Mutational analysis of a minibinder against a DinB-like domain-containing protein

The target is a DinB-like domain-containing protein from unclassified Chloroflexota.

Target sequence: MHTRDEAWGALDSGFKTFMDTMGQLTEEELTSRPVVGKWSVKDVVAHVWSLMEEAARTVKAWDGRRPWQEGVAFDDEWNERHVREKEALALIAVVDGLTGAHRQLMHLLDVAEDEALAVVAKDPKGEEMPLVDYFYAMAQYYNDHVNDLKAYQDHCLECD

Starting sequence of the 63-residue minibinder: MEDEEEAEIFQLFVRLLFLVYYLRSIAGSSDSERVERIRSSVLDKMKEILEDHPSIFDALFTP

The two are predicted to dock like this:
């Protein structure tokens, strides 16, 4: 079981690294050019924003009795739908949305009692873990998408 | 050459903007000591970017 400080540090570091990685990309890559499949960076941010909003909802419902959410959440159809829902927003609005969702998640971590952080429940995928480990696991969505962006950058050394 | 300079200035502006969003992401945290250390480090980084690229001001405020 991770500590509160480890989960906080992982989320903070993930957000920071995600923002730093995006700062290395061109205007076209940030706004329109596909960098991960069909998604521009804006679409990736919209996707991560949607994940962090769902994480906050999952945290608020963490009661130790049953899966918080049932069904096929977070599949390709779910991901694409939430990206499309944010398609009309400008880049900065999507970045602001992610930032707000991230702050809410960090706030929930800050105010959670130690006893609450130890409560074991099933996450949306049905995996059992204490709440603090769920916070830690959400940091990996930043890292996964940083890896996607870096893989794009490495591949596109040939694109010049 | 002017197009390359515009792209560089855009990139630096975006880096600065995303550092501002990072500062916003930690605002209001209960651990004020950790937050202040991070804030100070980010502000130092922003100063470095501006000092290393004084042309940002020239591009923004000259035609």
């Amino acid at each position: 079981m991770h500590t509160r400080d480890e989960a906080w540090g992982a989320l903070d570091s993930g957000f920071k690294t995600f923002m730093d990685t995006m700062g290395q990309l061109t205007e076209e890559e940030l706004t329109s050019r596909p960098v991960v499949g069909k998604w521009s960076v804006k679409d990736v941010v919209a996707h991560v924003w949607s994940l962090m909003e769902e994480a906050a909802r999952t945290v608020k419902a963490w009661d130790g009795r049953r899966p918080w959410q049932e069904g096929v959440a977070f599949d390709d159809e779910w991901n694409e739908r939430h990206v499309r829902e944010k398609e009309a927003l400008a880049l900065i609005a999507v970045v602001d949305g992610l930032t707000g969702a991230h702050r809410q998640l960090m706030h929930l971590l800050d105010v959670a009692e130690d006893e609450a952080l130890a409560v074991v429940a099933k996450d949306p995928k049905g995996e059992e873990m204490p709440l603090v480990d769920y916070f830690y696991a959400m940091a990996q969505y930043y890292n996964d998408h940083v890896n996607d962006l870096k893989a794009y950058q490495d591949h596109c050394l040939e694109c010049d | 050459m002017e197009d390359e300079e515009e792209a560089e200035i855009f990139q630096l502006f975006v880096r600065l903007l995303f550092l501002v969003y990072y500062l916003r992401s930690i605002a209001g945290s209960s651990d004020s000591e950790r937050v202040e250390r991070i804030r100070s480090s980010v502000l130092d980084k922003m100063k470095e970017i501006l000092e290393d690229h004084p042309s940002i001001f020239d591009a923004l405020f000259t035609p």

All structures and binding outcomes described here are computational predictions, and none comes from an experiment.

The binder mutation Y21L underperforms the starting design in silico by a wide margin. Y21, on the binder's first helix, lies across target residues I92, V95, D96 and T99, whereas the leucine variant cannot be placed reliably on the target. In this sequence context, the smaller side chain may cover too little of that patch. The starting design remains the parent sequence.

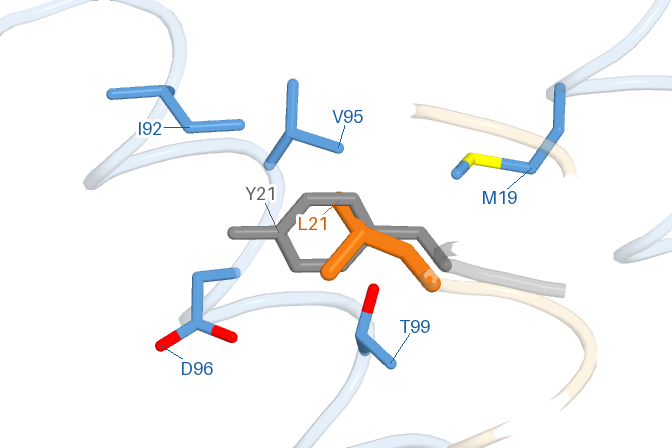
Y21L beside target residues M19, I92, V95, D96 and T99, with the old side chain in gray, the new one in orange and the target's residues in blue. The close-ups each come from a single predicted structure, whose polar contacts are dashed; the description keeps to bonds found in a majority of the models.

With L17K, predicted binding is much weaker. L17, also on the first helix, rests against the target's I92, and no dependable complex emerges once it is lysine. The likely cost is that of pressing a charged group against a hydrocarbon side chain, which cannot replace the water that the charge gives up.

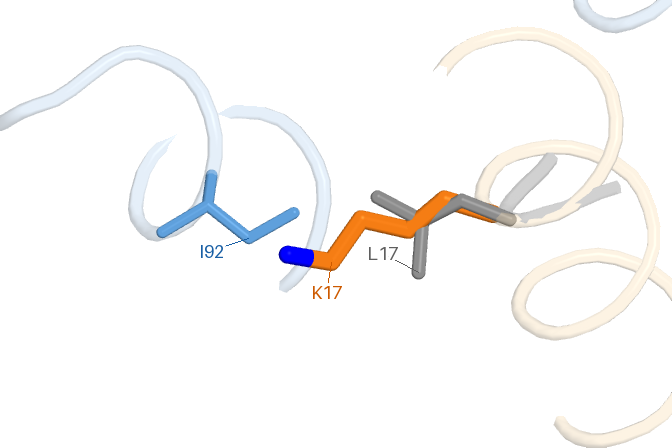
L17K and the target's I92.

Y21M+S25R+I26K produces a large predicted loss. In the parent sequence, Y21 covers the patch around target V95, S25 meets target F15, and I26 only grazes target W8 and D12. The variant has no well-defined binding mode. Removing an aromatic ring and adding two long, positive side chains to the first helix could each be harmful, but their effects cannot be separated.

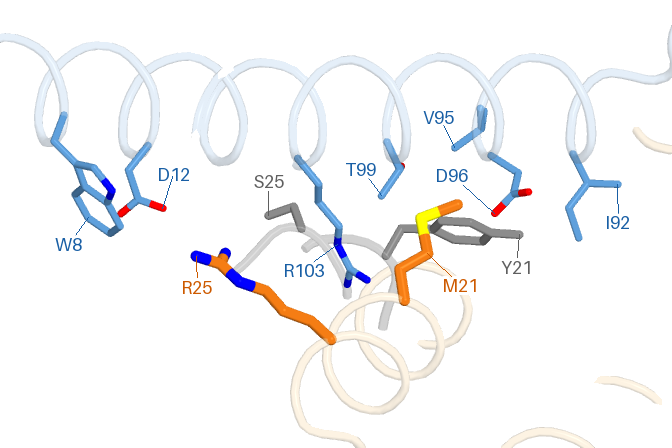
Y21M and S25R among target residues that include W8, D12, V95, T99 and R103.

Q11K+Y21L is inferior to the parent sequence by the score. On the first helix, Q11 hydrogen-bonds to the backbone of target L25, while K11 leans on target T26 instead. L21 reaches target M19 and V95 but gives up the tyrosine's contacts with I92, D96 and T99. The binder's R15 also leaves target G23, and its R24 loses a backbone hydrogen bond to target R103. The loss is smaller than with Y21L alone, so K11 seems to soften it, although the contacts do not show how.

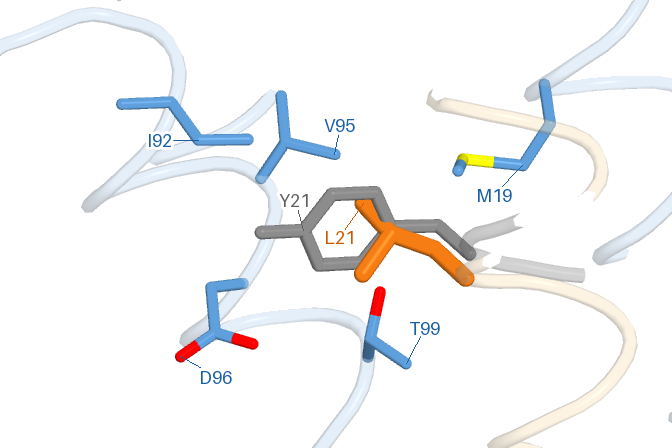
The Y21L mutation of this variant, with target M19, I92, V95, D96 and T99.

With I26S+R34Y+I38M, the modelled interface deteriorates sharply. R34 and I38, on the binder's second helix, both lie against target W8, which I26 lightly brushes, and R34 forms a salt bridge with target D5. The variant's position on the target is uncertain. Loss of the charge pair or disturbed packing around W8 may be responsible, but no single mutation can be blamed.

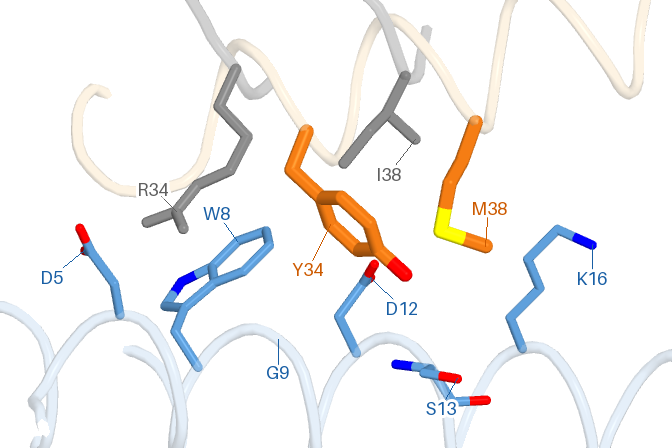
R34Y and I38M laid onto the parent's pose, near target residues including D5, W8, D12 and K16.

Y21N weakens predicted binding. The asparagine still touches target V95 and T99 and hydrogen-bonds to the latter, but it no longer reaches I92 or D96. The binder's R24 gains contact with target T99, while its A27 loses a backbone hydrogen bond to target R103. The new polar interaction apparently does not repay the loss of a broad nonpolar surface.

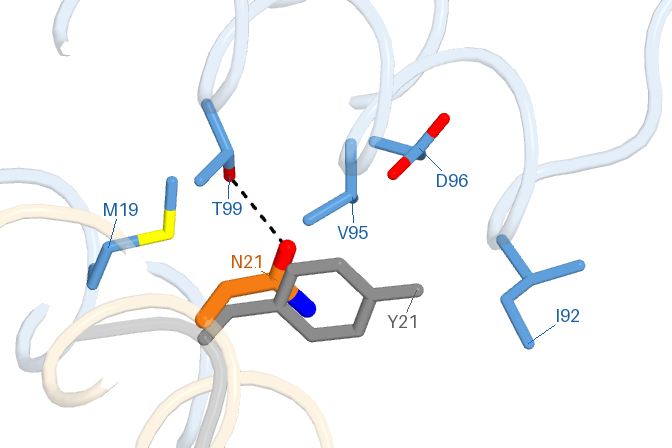
Y21N facing target M19, I92, V95, D96 and T99.

S29H outperforms the parent sequence in silico. At the end of the first helix, S29 hydrogen-bonds to target D110. Histidine keeps that bond and also reaches target W8, both lying against it and hydrogen-bonding to it. A flat ring with polar nitrogens plausibly suits a site that offers an aromatic and an acidic partner. Elsewhere, the binder's V14 and I26 settle against target G23 and W8, respectively. S29H is carried forward into the parent sequence.

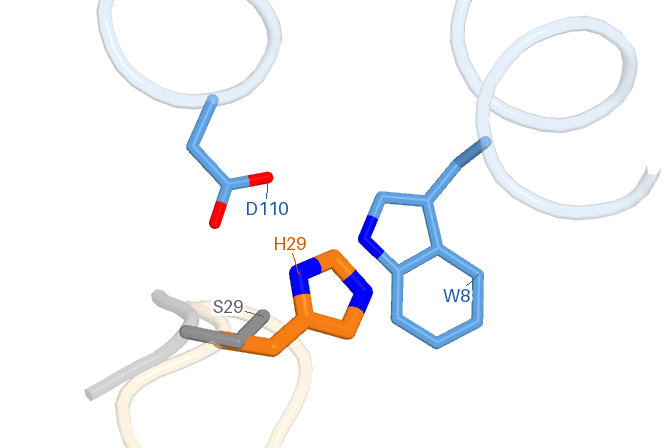
S29H with the target's W8 and D110.

L17K+K45Q is far inferior to this new parent by the score, and it yields no trustworthy arrangement of the two chains. K45, on the second helix, sits near the like-charged target K16, so a neutral glutamine might relieve some repulsion. Any such benefit is hidden, probably because L17K again removes a hydrophobic partner of target I92, a change that is already very damaging alone.

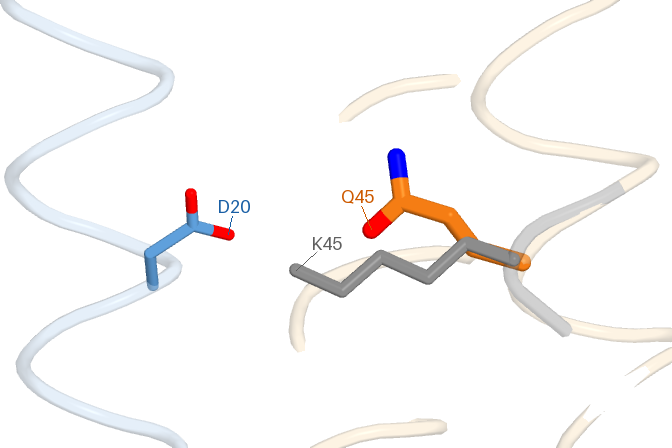
K45Q superimposed on the parent's pose, with target D20.

A large predicted loss follows Q11L+I26F. In the current parent, Q11 hydrogen-bonds to the backbone of target G23 and L25 and touches Q24, while I26 rests on target W8. A leucine side chain cannot make those bonds, and phenylalanine may crowd the tryptophan. Since the variant is not convincingly docked, both explanations remain conjecture.

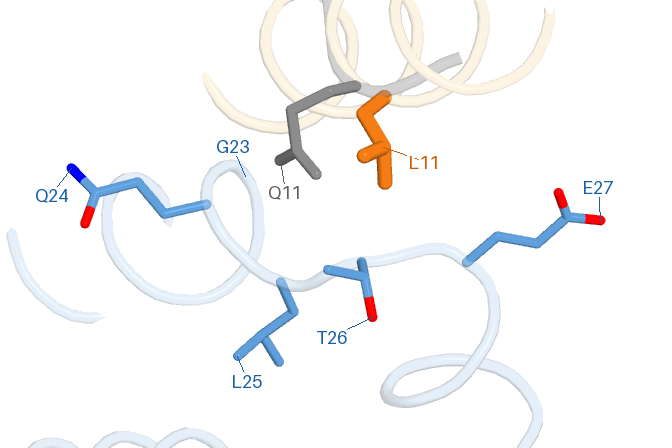
Q11L laid onto the parent's pose, beside target residues G23 through E27.

The modelled interface improves with Y21L+Y22W+R24G, all on the first helix. L21 contacts target M19 and T99 in place of the tyrosine's wider footprint. W22 preserves the hydrogen bond of Y22 to target D12 and its packing against F15 and K16. G24 only skims target R103, giving up the backbone hydrogen bond to it and the arginine's salt bridge with target D96.

Contacts also change at a distance. The binder's S25 moves from target F15 to R103, and its Q11 and V14 lose their links to target G23. On the third helix, A59 now meets target E27, and L60 forms a backbone-to-backbone hydrogen bond with target I92. Because Y21L alone is strongly unfavorable, its effect evidently depends on its neighbors, perhaps through a small reseating of the binder. The gain belongs to the combination, and all three mutations enter the parent sequence.

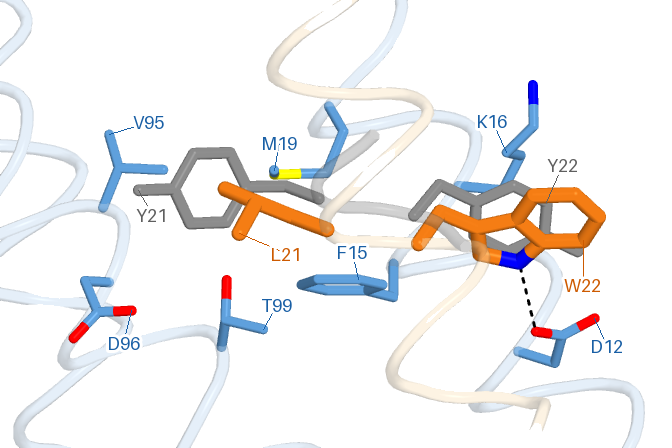
Y21L and Y22W with target residues including D12, F15, K16, M19 and T99.

F61Y leaves predicted binding essentially unchanged. Either ring at this third-helix position lies against target I92, and the added hydroxyl finds no evident partner. The parent sequence keeps F61.

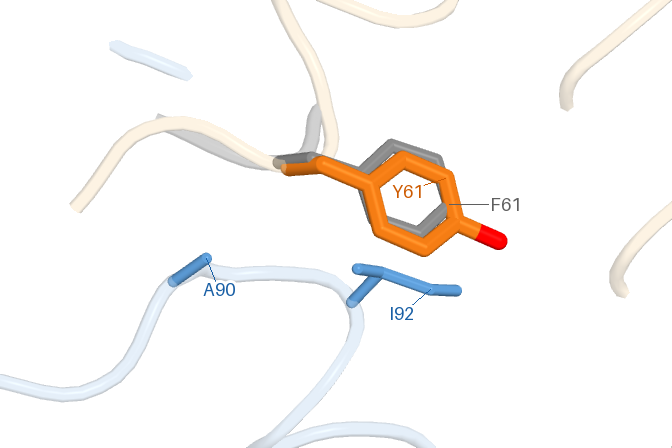
F61Y next to target A90 and I92.

R15Q+L60V brings a predicted gain. On the first helix, Q15 retains the arginine's contact with target G23 and adds a hydrogen bond to its backbone, which is accessible because glycine has no side chain. V60 makes main-chain hydrogen bonds with target L91 and I92, where L60 bonded only with I92. The binder's L21 meanwhile exchanges target T99 for V95. A closer fit to the target's backbone may underlie the gain, though neither mutation is tested alone. Both are retained.

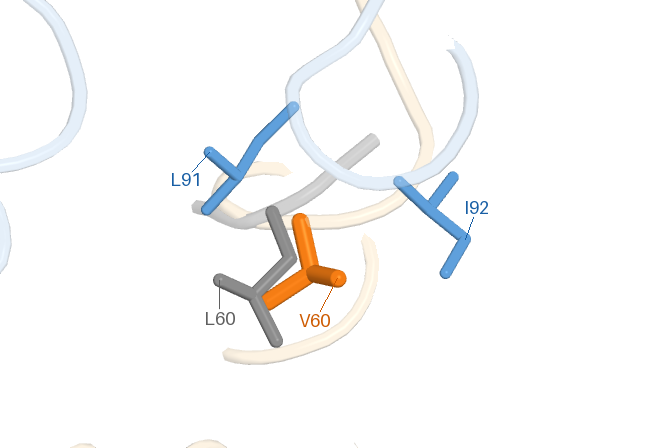
L60V alongside target L91 and I92.

F10M+L21R underperforms severely in silico. On the first helix, F10 touches target E27 and L30, but methionine reaches only E27. R21 forms a salt bridge with target D96 and touches T99, abandoning the leucine's contacts with M19 and V95. The binder's I26 also parts from target W8. The result suggests that a new salt bridge is poor compensation for hydrophobic packing lost at two sites.

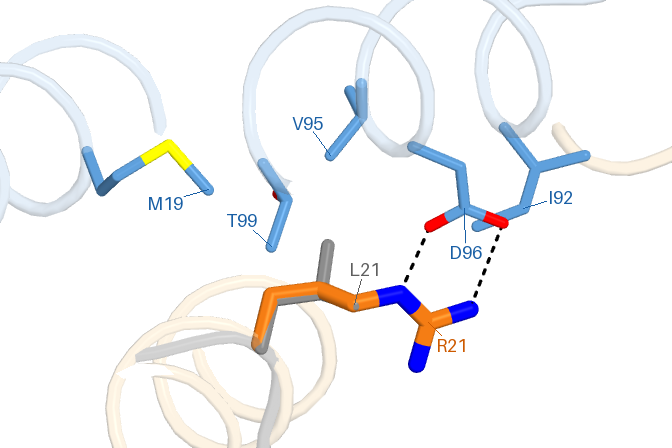
L21R amid target M19, I92, V95, D96 and T99.

Predicted binding is far weaker for F18Y+A59E, and the binder finds no clear seat on the target. F18, in the middle of the first helix, fits among target M19, M22, G23 and V95, a largely nonpolar setting that may not accommodate a hydroxyl. A59 lies against target E27, where a glutamate would bring like charges together. Either mutation could account for the loss.

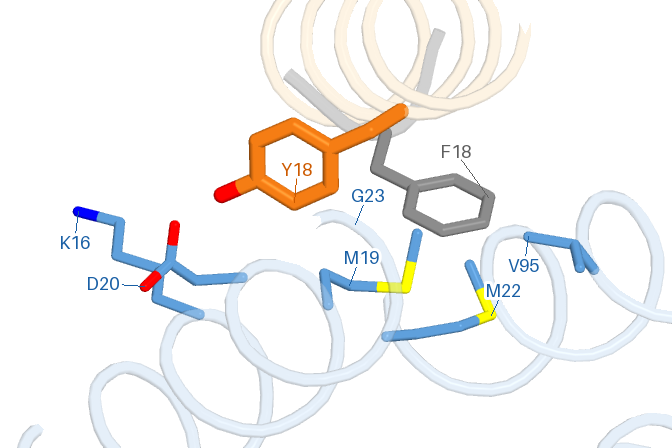
F18Y among target residues including M19, M22, G23 and V95.

The reversion W22Y is about level with the parent sequence by the score. Tyrosine keeps the hydrogen bond to target D12 and the contacts with F15 and K16, and adds packing against D12, while the binder's I26 loses touch with target W8. Either hydrogen-bonding aromatic seems adequate, which suggests that tryptophan is not the main source of the earlier gain from Y21L+Y22W+R24G. W22 stays in the parent sequence.

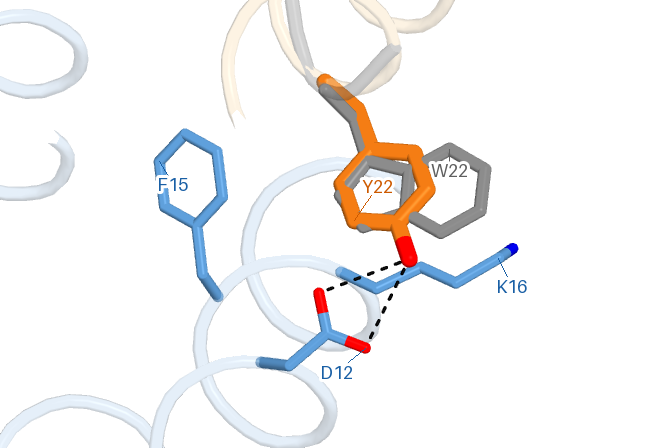
W22Y with target D12, F15 and K16.

F61K causes the modelled interface to deteriorate greatly. F61 lies against target I92, and with lysine in its place no credible complex is obtained. Since tyrosine is tolerated here, the position appears to need a ring or a similar nonpolar surface. The outcome echoes L17K, which puts a charge beside the same isoleucine.

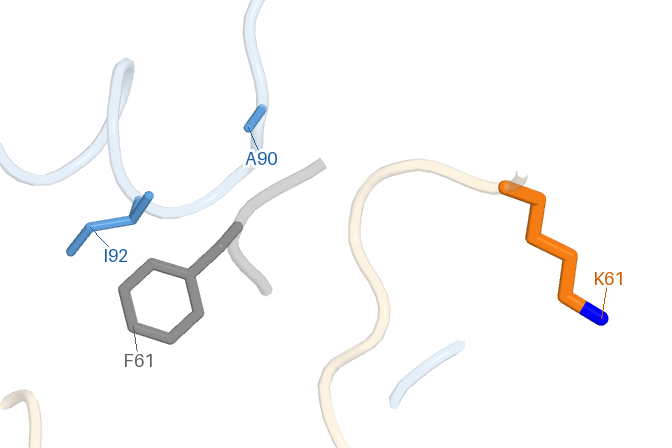
F61K overlaid on the parent's pose, near target A90 and I92.

F18I+T62N likewise gives a large predicted loss, with the binding geometry left unresolved. T62, in the binder's terminal loop, has only a glancing contact with target A90, whereas F18 is engaged with target M19, M22, G23 and V95. The more likely cause is that a shorter, branched isoleucine cannot fill the ring's place, although the variant does not isolate it.

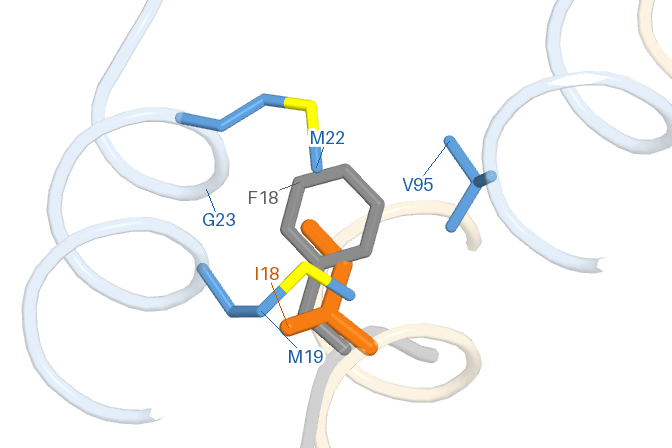
F18I facing target M19, M22, G23 and V95.

With E2R+Q11K, predicted binding is stronger. E2, in the binder's opening loop, has no persistent target contact, but R2 lies along target E27 and forms a salt bridge with it. K11 does what Q11 does in the current parent, touching target Q24 and hydrogen-bonding to its backbone. The new charge pair is a plausible source of the gain, but a contribution from K11 cannot be excluded. Both mutations are kept.

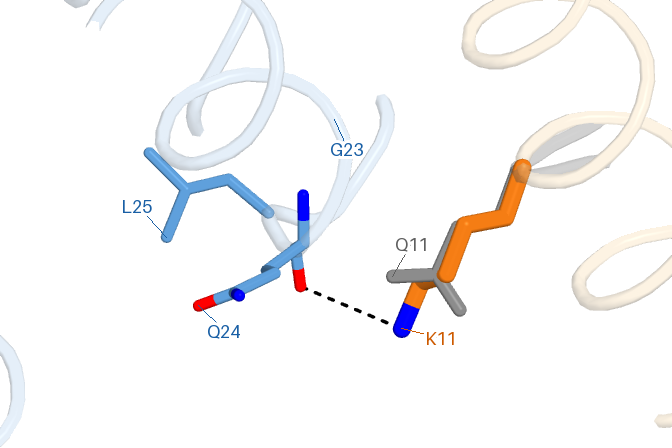
Q11K beside target G23, Q24 and L25.

The best design overall therefore carries E2R+Q11K+R15Q+Y21L+Y22W+R24G+S29H+L60V. It far outperforms the starting design in silico, and its interface is predicted with confidence.

Final sequence: MRDEEEAEIFKLFVQLLFLVLWLGSIAGHSDSERVERIRSSVLDKMKEILEDHPSIFDAVFTP

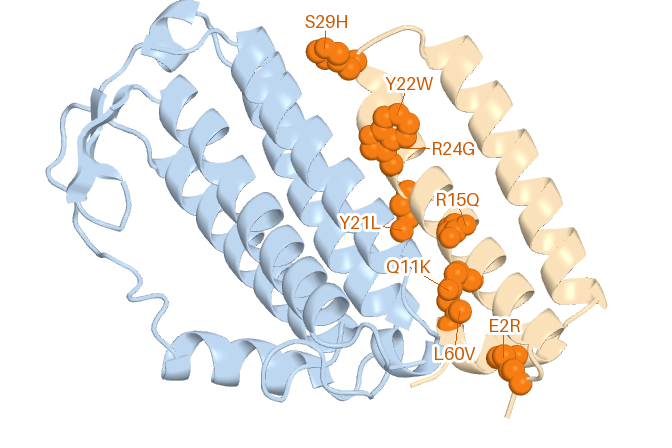
The whole final complex, with the target in pale blue, the binder in pale orange and the side chains that differ from the start as orange spheres.

Against this target, the predictions favor a binder whose first helix presents a hydrophobic face. F18 fits among target M19, M22, G23 and V95, while F10 and V14 cover target L30, and L17 joins the third helix's F61 against target I92. Tyrosine serves about equally well at binder position 61. Position 21 favors an uncharged side chain with ample nonpolar surface near target V95 and T99: tyrosine in the starting context, or leucine when introduced together with Y22W and R24G.

Around this core, the predictions favor side chains that combine packing with a polar interaction. These are tryptophan or tyrosine at binder position 22 for target D12, F15 and K16, and histidine at 29 for target W8 and D110, the only gain traced to a single mutation. With support from paired mutations only, they also include arginine at 2 for target E27, and hydrogen-bond donors at 11 and 15 for the target backbone at Q24 and G23. The main chain of binder V60 adds a hydrogen bond to target I92.

The clearest change to avoid is lysine at binder position 17 or 61, next to target I92. The predictions also disfavor asparagine at 21 and, on the weaker evidence of combined mutations, arginine at 21, replacement of F18, and an acidic residue opposite target E27. New hydrogen bonds and salt bridges tend to accompany predicted gains when the hydrophobic packing is preserved, and predicted losses when they come at its expense.